# Shaping a minibinder against a STAS domain

The target is a STAS domain-containing protein from Cellvibrio, and the sequence used here may be just one domain of it. Its binding site is mostly helical, with methionine-rich patches bordered by polar and charged side chains. The binder is a helical miniprotein of 94 residues.

Target sequence: MSDQAVVVLPNRFDYGYHKEFQQKCTDYIGDELIKNIVFDFSRVEYLDSAALGMMMMWQRRAAASHKKMYIKGAKGATAQILAMANMQRLFDYL

Starting binder: GDDDDDDDDEEEEEEDARELEEELRELAAEQLEAARSMSPEQAIALLEAYIRFLRDEAEELDADGEGRELARPVREQIEEFRRALRRVRRRRRQ

This is the structural model for those sequences.
């Protein structure tokens, strides 16, 4: 029904999540009905540099398929890390 | 499973890993370049925050016995950022 898909990120968003993250992003980017992909940070308490790199990699792939990516629910230290890495230039915040 | 399927999965995982490594190098380079065009105060704040972020990651990887081998590239990035921080601090004193 909706043209939006939500990736609910885990409490620990780090390299250990990379296979599940890649699978979800691949599925949503390949789905012609999905135009908007949301990374939901509401549960995230930890992220590492690999997580930032994966976000950038998949944002580029989504943009190549004419899909837009968003961030929602980031708070505390997580929001500060995302701002430090200037993710607001690549993602719209909800 | 089919042997052809196994070969395809390994090739895709290797390509994704190489692309992720490129994104991590680009992210680090972008932060280092951004620091060069900032005021000294802003550059110091960014570099210190990024070093702290990477040090926390390295500590997490060390605490996970299987993750210790993954901490080396992170520590190399920390040292690169520390060198940049020292350069900015020297310029501010002058």

Every structure and every effect on binding described here is a computer prediction, not a measurement. All mutations are in the binder, and each design is compared with the working design, the best one so far.

## The methionine patches and their polar border

What happens with L27→V and Y50→D? Binder L27 rests against target L52 and M56, and binder Y50 against target M84. The modelled interaction gets much weaker, and no reliable pose emerges. A shorter side chain at 27 and a charge at 50 probably both cover this greasy surface poorly.

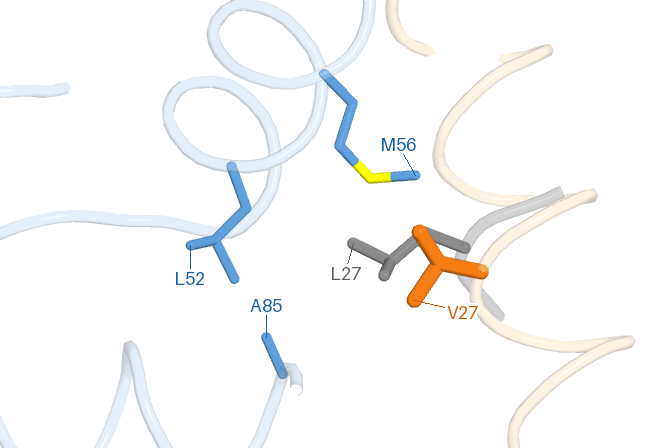
L27→V near target L52, M56 and A85, overlaid on the earlier pose, with the old side chain gray, the new one orange and target residues blue. The close-ups each come from a single predicted structure, whose polar contacts are dashed; the discussion ignores those that don't recur across predictions.

How do E57→L and E60→Y fare? Binder E57 hydrogen-bonds to target S49 but lies near the like-charged D48, while binder E60 forms a salt bridge with target R12. The modelled interaction is far weaker, with no trustworthy placement. Giving up both polar links for bulky, hydrophobic groups may suit this polar edge badly.

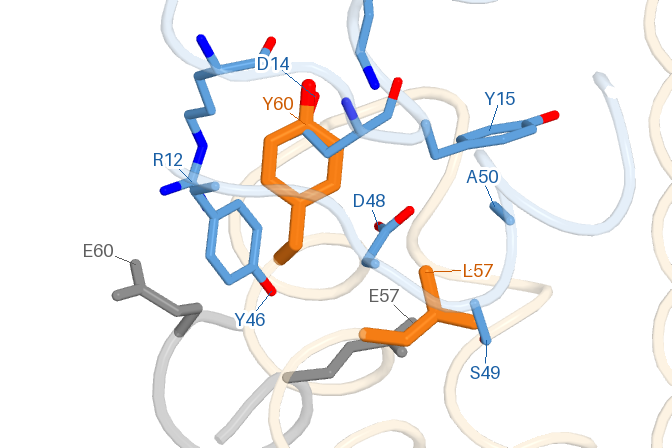
E57→L and E60→Y, overlaid on the earlier pose near target R12, Y46, D48 and S49.

What about L27→E with F53→H? Binder L27 touches target L52 and M56, and binder F53 nestles among target D48, S49, L52, I81 and M84. The modelled interaction weakens sharply, and the pose is uncertain. Burying a carboxylate against leucine and methionine is a plausible cost, though the histidine's share is unknown.

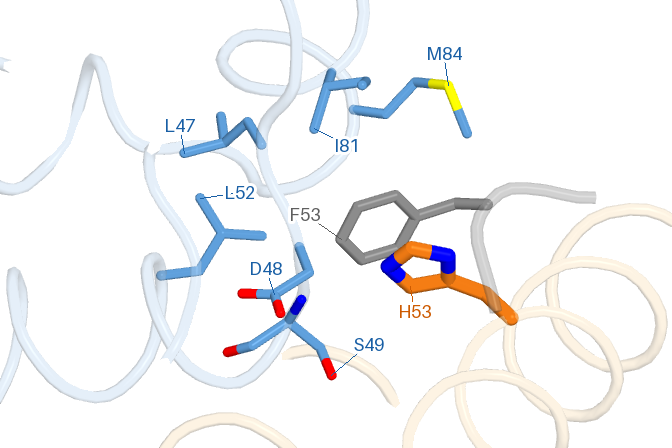
F53→H beside target D48, S49, L52, I81 and M84.

What follows from E30→K and L46→M? Binder E30 only grazes target M56, while binder L46 leans on target M84. The result is a much weaker modelled interaction. The lysine sits near target R60 and the methionine scarcely reaches M84, so repulsion and looser packing may outweigh new backbone hydrogen bonds elsewhere.

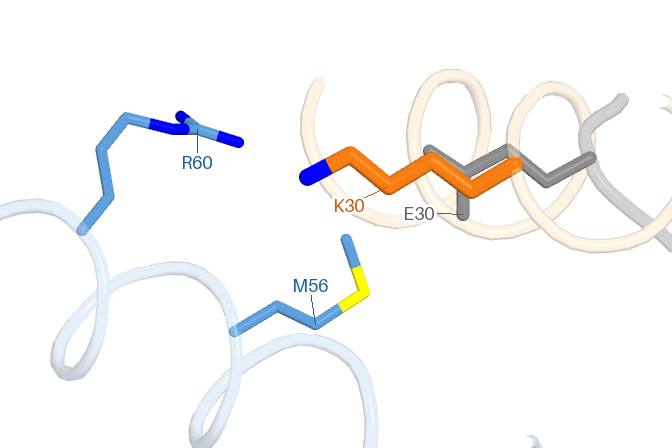
E30→K with target M56 and R60.

How does the binder respond to E19→P and L27→M? Its E19 touches target M57 and pairs with R61, and its L27 meets target L52 and M56. The modelled interaction gets far weaker, leaving no dependable pose. Proline cannot make the salt bridge and may distort helix 1, which makes the milder methionine swap hard to judge.

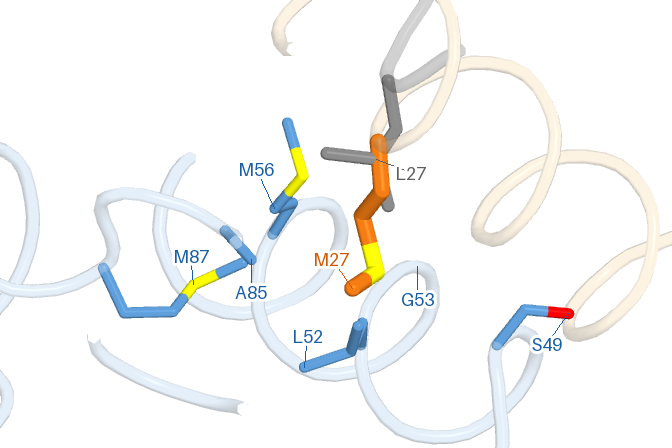
L27→M, overlaid on the earlier pose near target L52, M56 and M87.

What do L27→R and E60→H do? The binder's leucine contacts target L52 and M56, and its glutamate pairs with target R12. The modelled interaction weakens. Arginine keeps M56 but loses L52 and approaches the positive target R89, while histidine trades the salt bridge for contact with target Y46. Poorer charge matching is a likely cause.

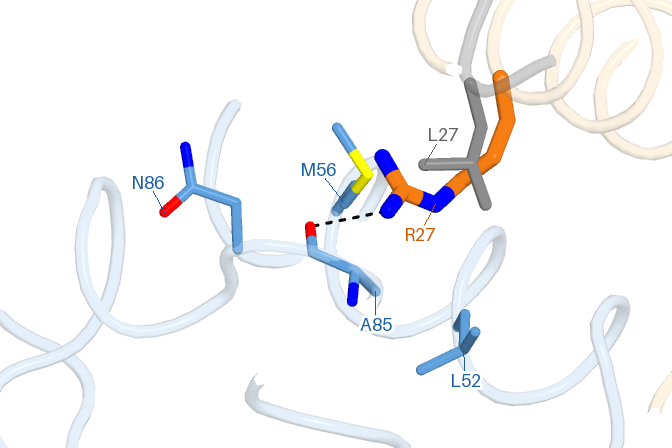
L27→R with target L52 and M56.

Where do E23→N and E57→S lead? Binder E23 lies on target G53 and M57 and pairs with R60, while binder E57 bonds to target S49, close to the acidic D48. The modelled interaction gets much stronger, and this becomes the working design, with both mutations carried forward.

Binder N23 hydrogen-bonds to target R60 and touches M56, and binder S57 keeps the bond to the backbone of target S49. Binder E26 and L27 also gain contact with target M56 and M87, respectively. Relieving repulsion at D48 probably helps, although the two mutations cannot be credited separately.

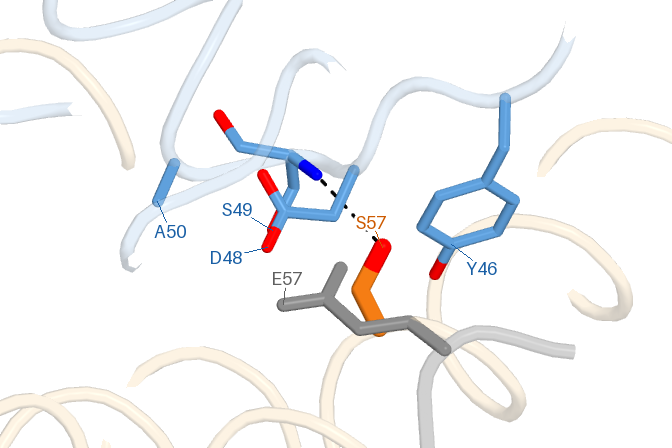
E57→S beside target D48, S49 and A50.

## Around target Y15 and A85

What comes of L54→M and L61→P? Binder L54 just brushes target S49, and binder L61 lies against target Y15. The modelled interaction is much weaker. Neither replacement holds a lasting target contact, and binder L27 and Q31 lose their hold on target M87 and A85. Proline may disturb helix 2 enough to shift the interface.

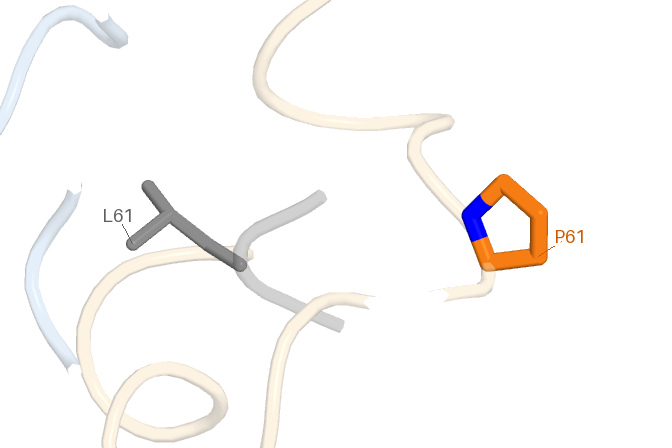
L61→P, with the old binder overlaid on the new pose and no target residue close enough to draw.

How do E30→L and L61→S compare? In the working design, binder E30 forms a salt bridge with target R89, and binder L61 touches target Y15. A weaker modelled interaction results. The leucine only skims target M56 and R89, and the serine makes no stable contact. The lost charge pair and lost packing could both contribute.

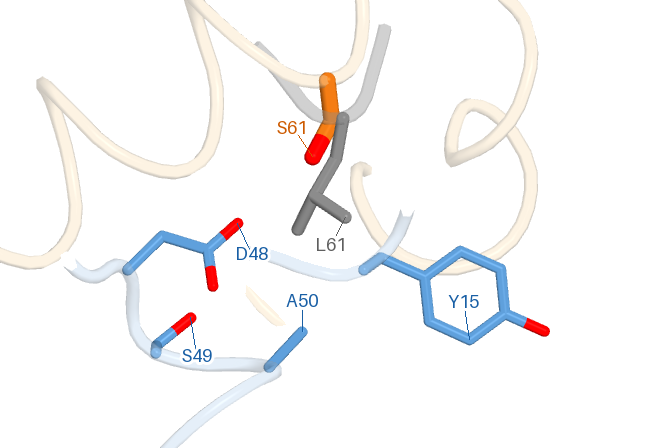
L61→S near target Y15, D48, S49 and A50.

What changes with Q31→L and F53→S? Binder Q31 touches target A85 and bonds to its backbone, while binder F53 fills the space by target L52, I81 and M84. The modelled interaction gets weaker. Leucine reaches target M84 but cannot make that bond. Serine bonds to the backbone of target S49, yet probably leaves the ring's space underfilled.

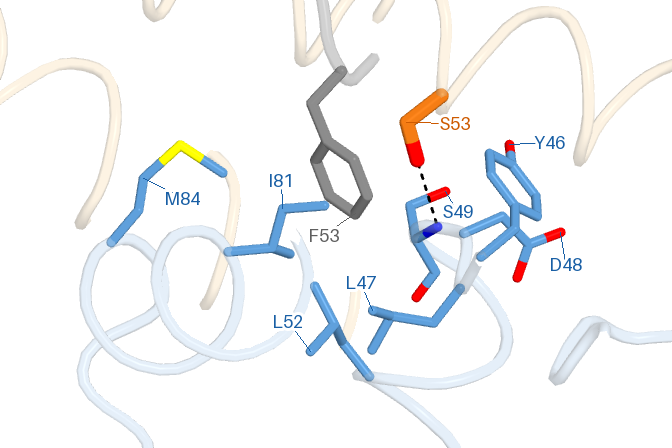
F53→S among target S49, L52, I81 and M84.

And Y50→F together with G67→D? Binder Y50 covers target M84 and A85, and G67, in a binder loop, hardly meets target Y15. Here the modelled interaction weakens greatly. Phenylalanine keeps the same partners and aspartate reaches Y15, though binder N23 and L27 slip off target M56 and M87. The local contacts explain little, but the loop may need glycine's flexibility.

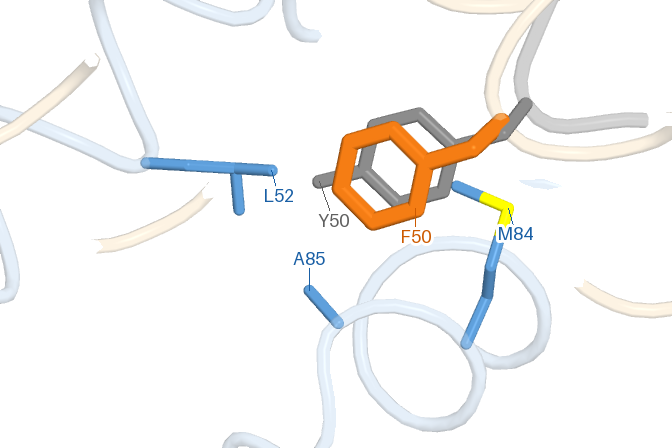
Y50→F against target L52, M84 and A85.

What is the effect of E19→Y and G67→M? Binder E19 contacts target M57 and R61, and binder G67 sits just within reach of target Y15. The modelled interaction becomes far weaker. Tyrosine keeps M57 but gives up the R61 salt bridge, and methionine settles on Y15. The missing charge pair or a strained loop could be responsible.

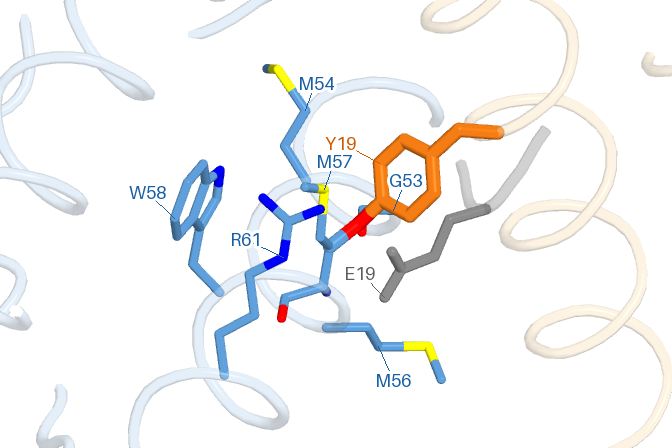
E19→Y near target M57 and R61.

## The central contacts and their flanks

How do L24→Y and Q31→H play out? Binder L24 touches target S49, and binder Q31 bonds to the backbone of target A85. The modelled interaction ends up much weaker. Tyrosine adds a bond to the backbone of target A50, and histidine bonds to that of M84. However, binder L20 and L27 lose target Y15 and M87, suggesting that the rings displace helix 1.

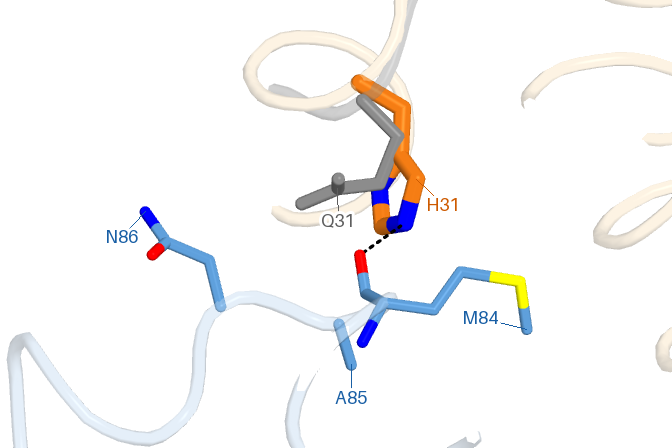
Q31→H beside target M84, A85 and N86.

What about pairing F53→H with L70→F? Binder F53 sits among target D48, S49, L52, I81 and M84, and binder L70 touches target Y15. The modelled interaction is essentially unchanged, so the working design stays. Histidine keeps most of the packing and hydrogen-bonds to S49, while phenylalanine stays on Y15. A ring at 53 may be enough, which casts suspicion on L27→E in the earlier pairing, although the background differs.

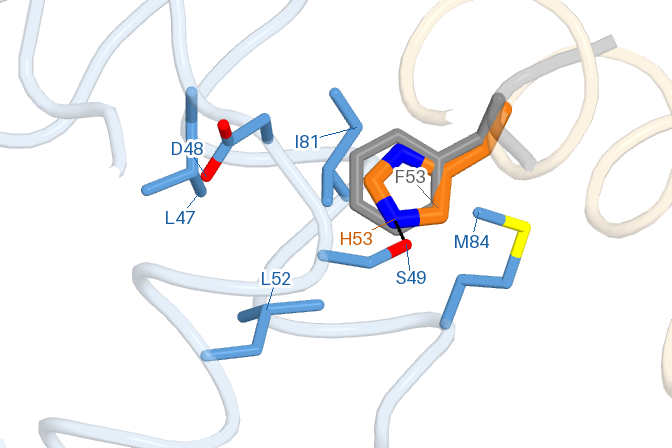
F53→H among target S49, L52, I81 and M84.

What results from E19→Y and L20→F? Binder E19 pairs with target R61 beside M57, and binder L20 contacts target Y15, G53, M54 and M57. The modelled interaction gets much weaker. Both rings keep the old neighbors, but the salt bridge disappears. That loss is shared by every mutation at 19, making it a likely factor, though crowding at 20 is possible too.

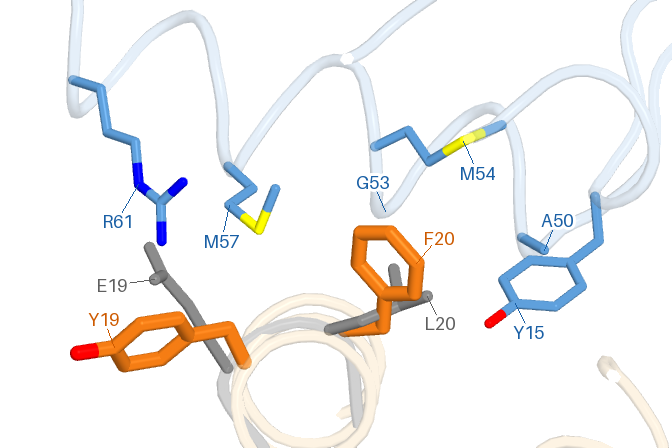
L20→F and E19→Y against target Y15, G53, M54, M57 and R61.

How does N23→E fare alongside L46→Q? Binder N23 touches target M56 and bonds to R60, and binder L46 rests on target M84. The modelled interaction weakens. Glutamate regains its R60 salt bridge and packs broadly, but glutamine hardly reaches M84 and binder E26 leaves target M56. Those losses may outweigh the salt bridge, so asparagine's own value remains unsettled.

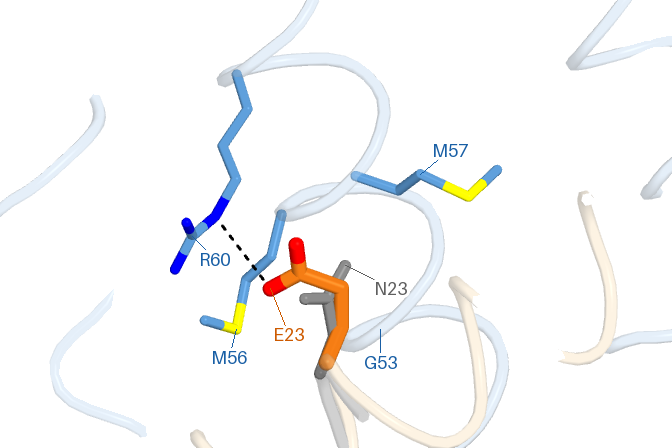
N23→E with target G53, M56, M57 and R60.

What do E12→D and L61→V bring? Binder E12 grazes target Q22, and binder L61 lies on target Y15. The modelled interaction is weaker. Aspartate has no persistent partner, and valine only brushes target D48. Like proline and serine, valine misses Y15, which suggests that leucine's reach matters.

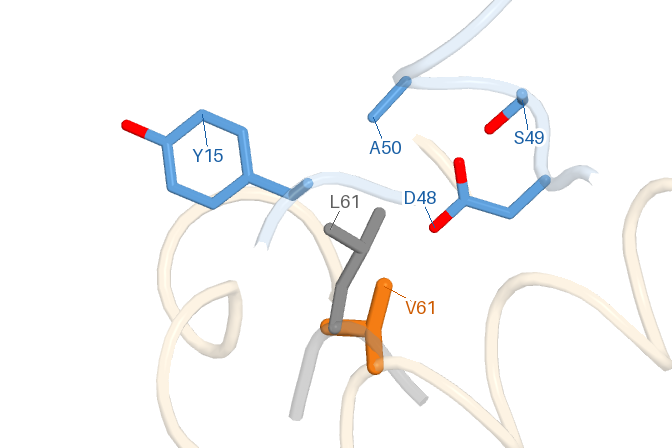
L61→V near target Y15 and D48.

What happens with D16→F and I78→V? Binder D16 forms a salt bridge with target R61, while binder I78 has no consistent target contact. The modelled interaction gets stronger, and both mutations enter the working design. Phenylalanine packs against target Y15, H18, Q22, M54 and M57, and binder N23 adds target G53 and M57. Valine stays off the target. The ring probably buries enough surface to repay the lost salt bridge, though an indirect effect of the valine cannot be excluded.

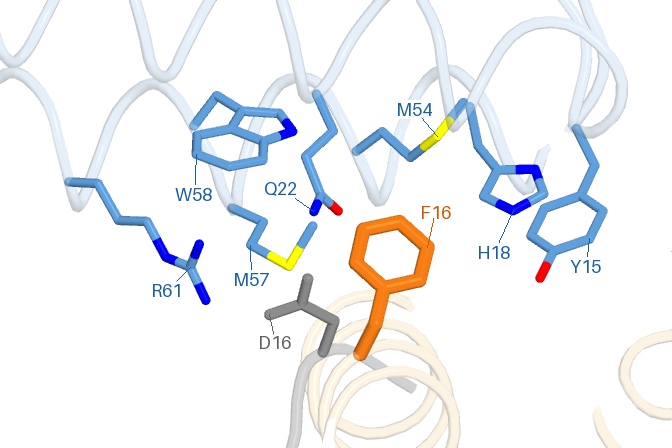
D16→F among target Y15, H18, Q22, M54 and M57.

## The whole interface

The best design carries D16→F, E23→N, E57→S and I78→V. Its modelled interaction is much stronger than the starting binder's, and its interface is predicted with confidence.

Final binder: GDDDDDDDDEEEEEEFARELEENLRELAAEQLEAARSMSPEQAIALLEAYIRFLRDSAEELDADGEGRELARPVREQVEEFRRALRRVRRRRRQ

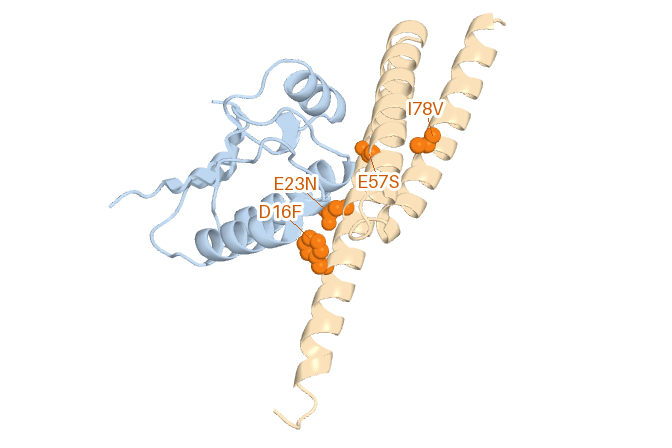
The final complex, with the target pale blue, the binder pale orange and side chains that differ from the start as orange spheres.

Because the mutations came in pairs, lessons about single positions are inferences. The predictions favor hydrophobic side chains over the target's methionine-rich surface: phenylalanine at binder 16, leucines at 20, 24 and 27, tyrosine at 50 and a ring at 53. They also favor keeping binder L46 near target M84 and binder L61 against target Y15.

At the border, they favor acidic binder residues facing target arginines: E19 with R61, E26 with R60, E30 with R89 and E60 with R12. Neutral polar side chains suit binder 23, 31 and 57, with a small serine at 57 beside target D48.

The predictions argue against like charges close together, charges at binder 27 or 50, prolines in the contacting helices, added bulk at 20 or 24, and replacing the loop glycine at 67.